The target was a MerR family transcriptional regulator from Burkholderiales: MSTSHYPFYEPAELLEQAVLDLHELARHCCTSPQWVIEHVQTGVISYDNEGQLREISHEQWRFSSQTLVRARRIAQLEHSFDADPQLAALTTDLIEEVQQLRRKLKNLQG

The starting binder was a nanobody (VHH): QVQLVESGGGMVQPGGSLRLSCAASGFTFSEYPMSWVRRAPGKGPEWVSYIRYDSRTKLYADSVKGRFTISRDNAKNTLYLQMNSLKPEDTALYYCARGYGFDPAGVYWGQGTQVTVSS

Predicted structure:
Amino acid sequence: MSTSHYPFYEPAELLEQAVLDLHELARHCCTSPQWVIEHVQTGVISYDNEGQLREISHEQWRFSSQTLVRARRIAQLEHSFDADPQLAALTTDLIEEVQQLRRKLKNLQG
Amino acid sequence: QVQLVESGGGMVQPGGSLRLSCAASGFTFSEYPMSWVRRAPGKGPEWVSYIRYDSRTKLYADSVKGRFTISRDNAKNTLYLQMNSLKPEDTALYYCARGYGFDPAGVYWGQGTQVTVSS
């Protein structure tokens, strides 16, 4: 777990089982509920209870721990680099792809 | 070998709709992000839209936001672009691309499907 720069960060196991609402996600990202609403509406972030109709209310949105990790990175990129939300989302996707490729490379070695 | 085959283009009047499809083969479709790129007459390639491998990120050029919707069906190895409220400036050859759509040197492209919007 690479969270040494955030000593108040909750253990990953607790977050792996979490189903967060809009307000909890905003809190963990150090952003506002409005920030989350805008990022979902523009397609940058997705809610995870899509087994229902796509047009559910904001208060019914639920977010997985995987989405929390993505959203925190997007928020950090926006803050640290003054990045446009779409650029932050694209950068986040690229980082995840590099991580996936590194894991695949290790598996081929082993 | 990677193959991408676009279809669904045609002629429509302004305000009309079209749905483009891209059939993918020769790779594990569900592991790759996909993009739509278009080329209008006399212009260079213009990125249109991007979708993450699992559809959790969907991005759009400012010129198409609110009118176009990208989607994918990983079970059918197919990428889609729903185009509504079409305008004459949407006239272009539309390409399906594996990857992010910004780097033509490392991107696999189909042959394209023509969309023509005219009265």
């Amino acid at each position: 777990m690479s969270t040494s720069h955030y000593p108040f960060y909750e253990p990953a196991e607790l977050l792996e089982q979490a189903v967060l609402d809009l307000h909890e996600l905003a809190r963990h990202c150090c952003t506002s509920p409005q920030w989350v609403i805008e990022h979902v509406q523009t397609g940058v972030i997705s809610y995870d209870n899509e087994g229902q109709l796509r047009e559910i209310s904001h208060e019914q949105w639920r977010f997985s721990s995987q989405t929390l990790v993505r959203a925190r990175r997007i928020a950090q990129l926006e803050h640290s680099f003054d990045a446009d939300p779409q650029l932050a989302a694209l950068t986040t996707d690229l980082i995840e792809e590099v991580q996936q490729l590194r894991r695949k490379l290790k598996n081929l070695q082993g | 070998q990677v193959q991408l085959v676009e279809s669904g283009g045609g002629m429509v009047q302004p305000g009309g709709s079209l749905r483009l499809s891209c059939a993918a083969s020769g790779f594990t479709f569900s592991e790759y992000p996909m993009s739509w790129v278009r080329r209008a007459p006399g212009k260079g390639p213009e990125w249109v839209s991007y979708i993450r491998y699992d559809s959790r990120t969907k991005l759009y050029a400012d010129s198409v936001k609110g009118r176009f919707t990208i989607s994918r069906d990983n079970a059918k190895n197919t990428l889609y672009l729903q185009m509504n409220s079409l305008k004459p400036e949407d006239t272009a050859l539309y390409y399906c691309a594996r990857g992010y759509g910004f780097d033509p040197a490392g991107v696999y492209w189909g042959q394209g499907t023509q969309v023509t919007v005219s009265s």

The site combined a helical surface of the target with the loop from G43 to S46. On the helices, hydrophobic L90 and L94 lay among acidic D93, E96 and E97, with basic R70 nearby. The nanobody's CDR2 reached from the loop to the charged residues around D93, while its CDR3 rested against the leucines. Residues are numbered sequentially along each chain, not by an antibody scheme. All structures and effects on binding were computed rather than measured. Each design was compared with its parent, the best sequence up to that point.

## Design 1: Y53R and T57G

Swapping Y53R and T57G together in CDR2 lowered computed binding. In the parent, T57 had hydrogen-bonded to the target's R70 and D93 and packed against D93, while Y53 only grazed Q100. The variant could not be placed reliably. Glycine cannot make threonine's side-chain bonds, a plausible cost, although the two swaps were not separated here.

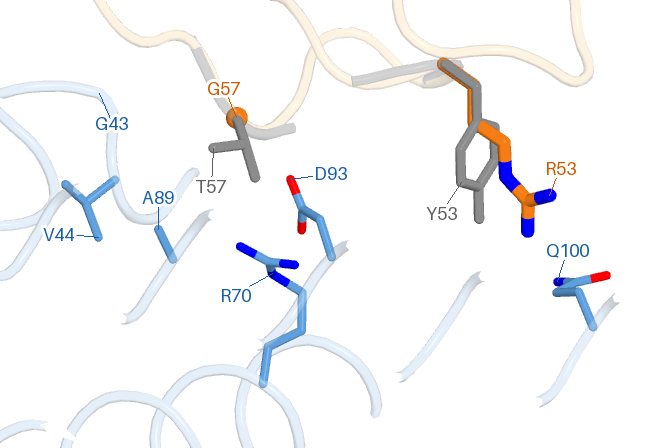
T57G and Y53R laid onto the parent's pose, with old side chains gray, new ones orange, and target residues G43, V44, R70, A89, D93 and Q100 blue. Each close-up shows one of several predicted models, with close polar atoms joined by dashes; a bond that most other predictions lack is treated as absent in the text.

## Design 2: T57Y

With T57Y alone, computed binding went down, and no dependable pose emerged. Tyrosine retains a hydroxyl but carries it much farther from the backbone, so it probably could not reproduce threonine's compact bridge between the target's R70 and D93.

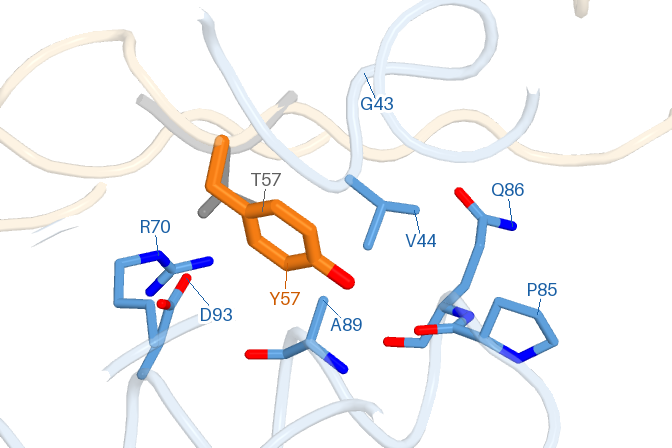
T57Y superimposed on the parent's pose, among target residues including R70, Q86, A89 and D93.

## Design 3: Y53D

The swap Y53D reduced computed binding. The tyrosine's faint contact with the target's Q100 hardly explained this, and the variant's placement was uncertain. One possibility was that the added negative charge sat poorly near the target's E96 and E97.

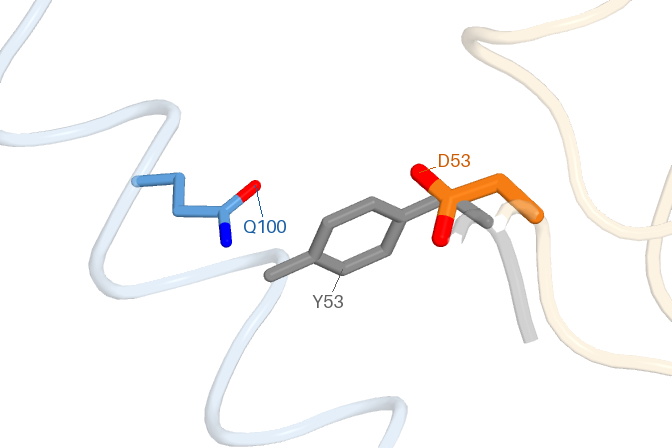
Y53D beside the target's Q100.

## Design 4: R56N and T57L

Computed binding fell when R56N was paired with T57L. R56 had formed a salt bridge with the target's D48 and a backbone hydrogen bond to S46. The new contacts could not be assigned, but asparagine lacks the charge for that bridge, and leucine lacks the hydroxyl that T57 offered to R70 and D93. Either loss could have mattered.

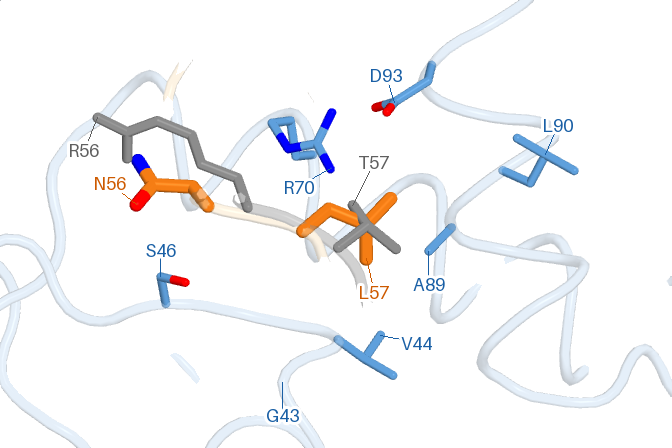
R56N and T57L with target residues including S46, R70 and D93.

## Design 5: E31Y and R56K

E31Y in CDR1, combined with R56K, sent computed binding down. Both parent residues had made salt bridges, E31 to the target's K104 and R56 to its D48. Tyrosine removed the first charge, while lysine kept the second with a shorter reach. Without a trustworthy pose, the cause remained open.

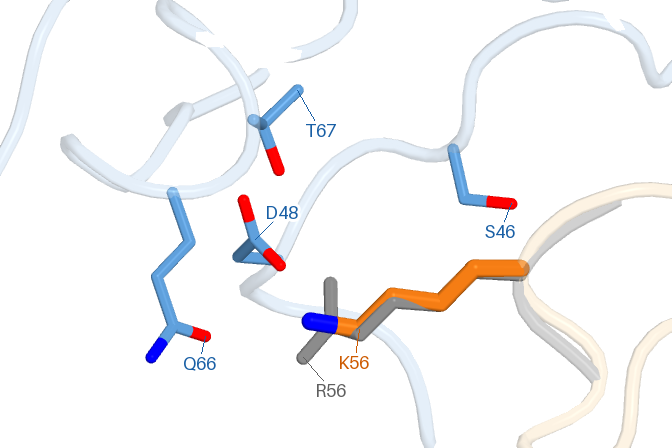
R56K near the target's S46, D48, Q66 and T67.

## Design 6: S55M and Y100F

After S55M in CDR2 and Y100F in CDR3, computed binding dropped. S55 had only brushed the target's S46, whereas Y100 had lain against L90 and L94 and hydrogen-bonded to E97. The missing hydroxyl or the bulkier methionine might have been responsible, but the complex was too uncertain to tell.

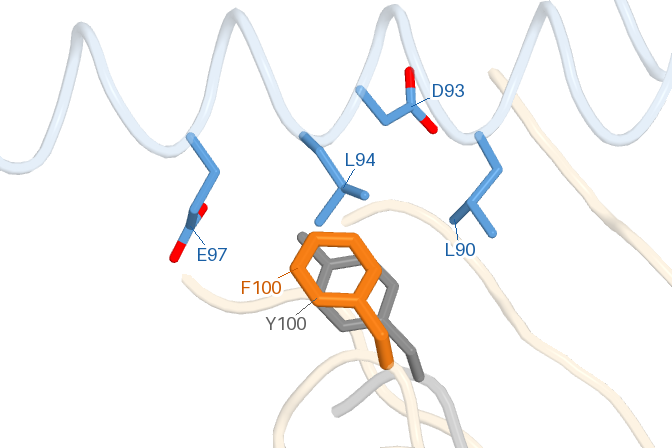
Y100F with the target's L90, D93, L94 and E97.

## Design 7: Y53R and G101P

Pairing Y53R with G101P in CDR3 raised computed binding, and this design became the parent. R53 hydrogen-bonded to the target's Q100, which tyrosine had scarcely reached. P101 settled against the target's L90, where glycine had made no lasting contact, and may also have stiffened the loop.

Packing around L90 was rearranged: the binder's L59 joined in, while Y50, Y100 and F102 withdrew. R56 also gained packing against the target's S46. Neither swap could be credited alone.

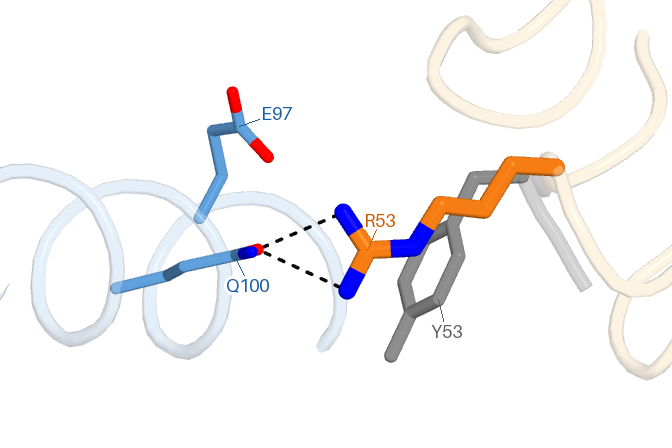
Y53R beside the target's E97 and Q100.

## Design 8: Y100H

Y100H brought computed binding down. Histidine preserved the packing against the target's L94 and E97 and added a hydrogen bond to E97 that this parent lacked. Elsewhere, Y50 regained the target's L90 and R52 lost its packing against R70. These contacts did not clearly explain the decline, though the smaller, more polar ring may have covered L94 less well.

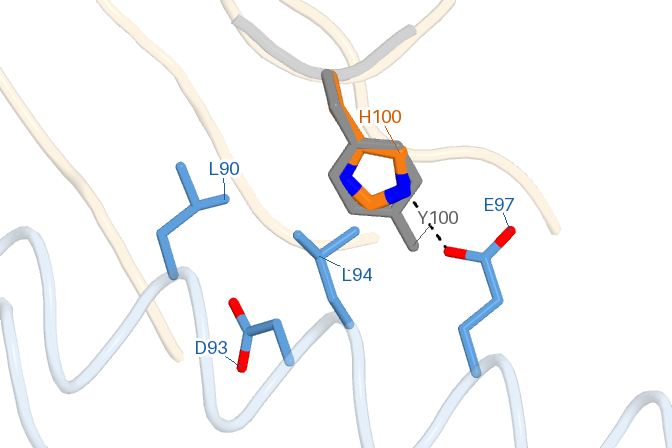
Y100H among the target's L90, D93, L94 and E97.

## Design 9: R53Y and R56L

With R53Y and R56L, computed binding stayed about level, and the parent was retained. Position 53 lost its hydrogen bond to the target's Q100. L56 gave up the D48 salt bridge and packed against Q66 instead of S46, but kept the backbone bond to S46, which the binder's S55 now also engaged. The gains may have offset the losses, and the D48 bridge appeared dispensable in this setting.

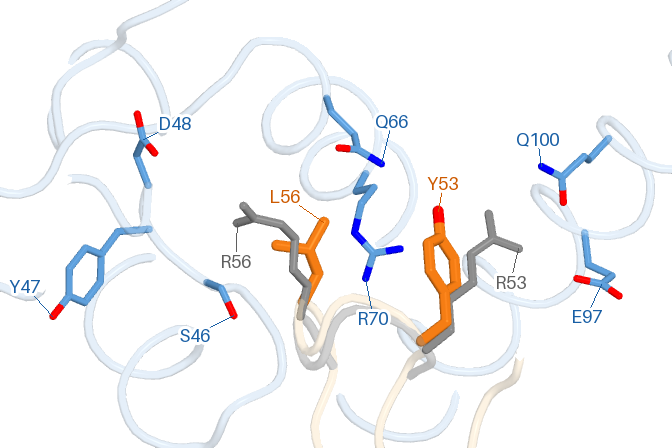
R53Y and R56L with target residues including S46, D48, Q66 and Q100.

## Design 10: R52E

The charge reversal R52E in CDR2 drove computed binding far down and left no credible pose. R52 had packed against the target's R70, despite their like charges, while forming salt bridges with D93 and E96. Glutamate might have suited R70, but repulsion from the acidic residues probably outweighed that.

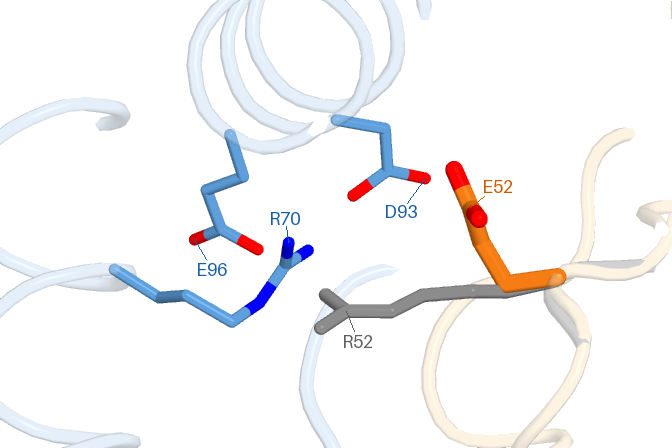
R52E laid onto the parent's pose, with the target's R70, D93 and E96.

## Design 11: R52Y

With R52Y, computed binding went up, and the swap was carried forward. Tyrosine packed against the target's D93 and E96 and hydrogen-bonded to E96. Y50 recovered its contact with L90, while R56 stopped packing against S46. A neutral ring with a hydroxyl apparently served the acidic residues without placing positive charge beside R70, which seemed worth more than the lost salt bridges.

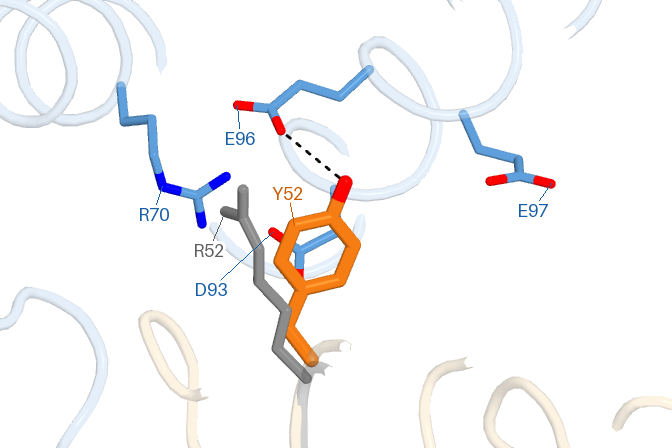
R52Y with the target's R70, D93, E96 and E97.

## Design 12: Y50N and R53T

Y50N and R53T, both in CDR2, cut computed binding sharply. Y50 had packed against the target's L90 and hydrogen-bonded to D93, and R53 in this parent had a salt bridge to E97 as well as its bond to Q100. The variant's position was unresolved. Both shorter side chains probably fell short of those partners, but their shares of the loss were unknown.

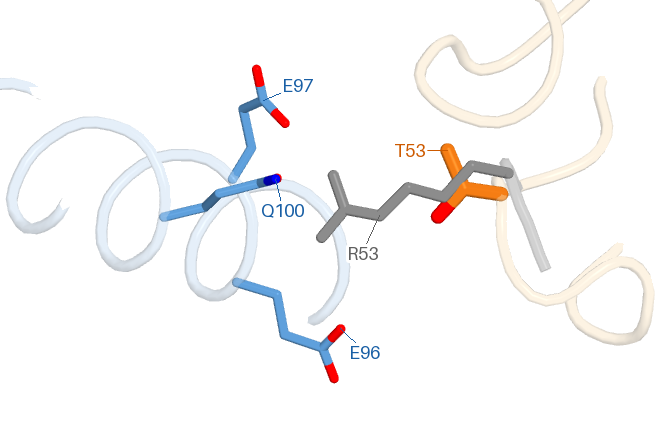
R53T overlaid on the parent's pose, near the target's E96, E97 and Q100.

## Design 13: R53Y

Made alone, R53Y lowered computed binding. Tyrosine still hydrogen-bonded to the target's Q100, and Y52 gained a bond to the backbone of D93, but the salt bridge to E97 disappeared. This isolated a benefit of arginine in this parent, probably from its charge. In designs 1 and 9, the accompanying swaps or the different residue at 52 may have masked that benefit.

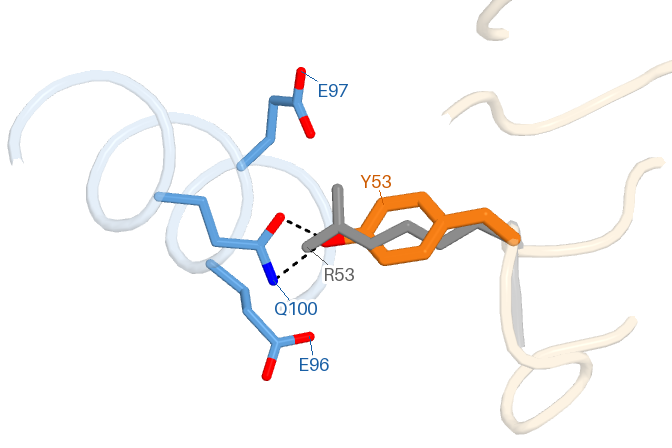
R53Y facing the target's E96, E97 and Q100.

## Design 14: Y50R and S55T

Under Y50R and S55T, computed binding went down steeply, and the complex could not be modelled with confidence. S55 had been marginal to the target's S46, whereas Y50 had engaged both L90 and D93. As in design 12, loss of the tyrosine was a likely contributor, although it was never tested alone.

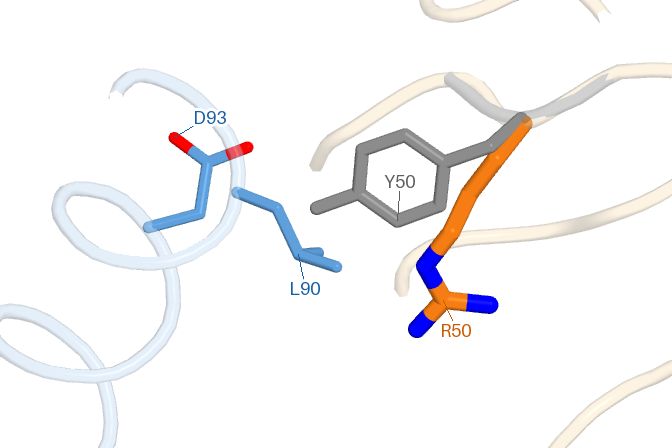
Y50R placed on the parent's pose, with the target's L90 and D93.

## Design 15: D54E

The conservative CDR2 swap D54E increased computed binding and entered the parent. D54 had lightly touched the target's Q66, and E54 had no persistent target contact. Elsewhere, Y100 gained a hydrogen bond to the target's E97, and T57 lost its packing against D93. No direct contact explained the gain, which may have come from a small adjustment of the loops.

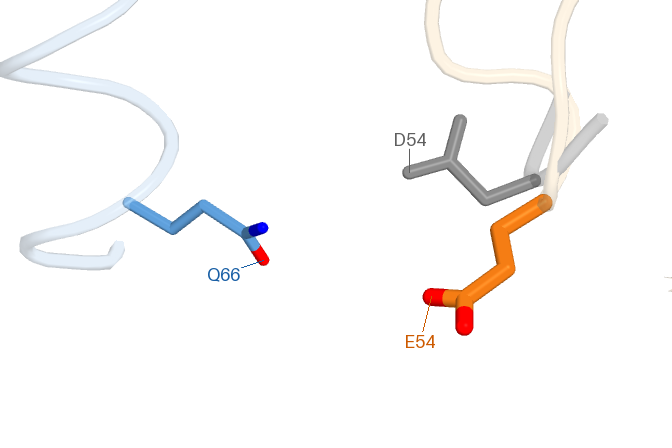
D54E near the target's Q66.

## Design 16: Y52R

The reversion Y52R took computed binding far down. Arginine packed against the target's D93 and E96 and restored the salt bridges to them, but tyrosine's packing against R70 gave way to a close approach of like charges. R56 also lost a hydrogen bond to the target's Q66, while T57 regained packing against D93. Together with designs 10 and 11, this suggested that either charge at position 52 met an unfavorable neighbor.

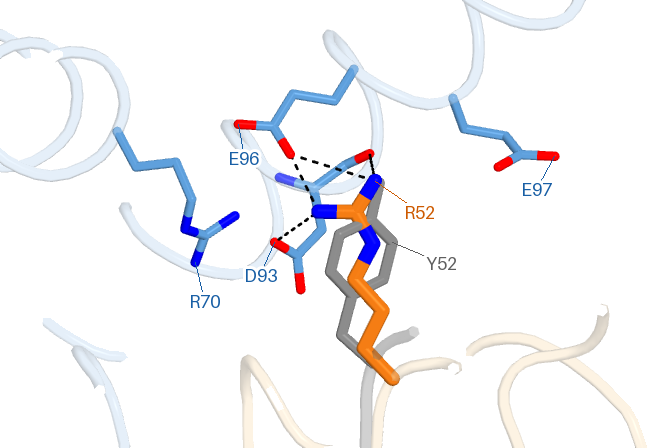
Y52R among the target's R70, D93, E96 and E97.

## The resulting nanobody

The best sequence was design 15, carrying R52Y, Y53R, D54E and G101P: QVQLVESGGGMVQPGGSLRLSCAASGFTFSEYPMSWVRRAPGKGPEWVSYIYRESRTKLYADSVKGRFTISRDNAKNTLYLQMNSLKPEDTALYYCARGYPFDPAGVYWGQGTQVTVSS

Its computed binding was far above that of the starting nanobody, and its interface was predicted with moderate confidence.

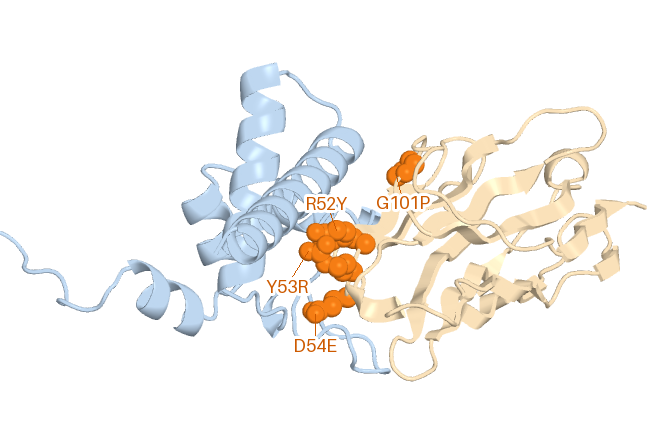
The whole final complex, with the target pale blue, the binder pale orange, and side chains that differ from the start as orange spheres.

## What the target favored

The predictions favored a binder whose CDR2 matched the target's uneven charge. Position 52, between the target's R70 and its D93 and E96, did best with neutral tyrosine. Position 53, facing E96, E97 and Q100, did best with arginine. Y50 supplied a ring for L90 and a hydroxyl for D93, and the small, polar T57 linked R70 to D93.

Over the target's leucines, the favored design placed L59 and P101 against L90 and Y100 against L94, where histidine was a poorer substitute. At the edges, the backbones of K58 and Y60 bonded to the target's G43 and Q86, and R56 lay against Q66 and R70. Glutamate was preferred to aspartate at 54, for no evident direct reason.

The predictions argued against either charge at 52, an acid at 53 and a bulky ring at 57. Less directly, through paired swaps, they also argued against giving up Y50 or the hydroxyl of T57.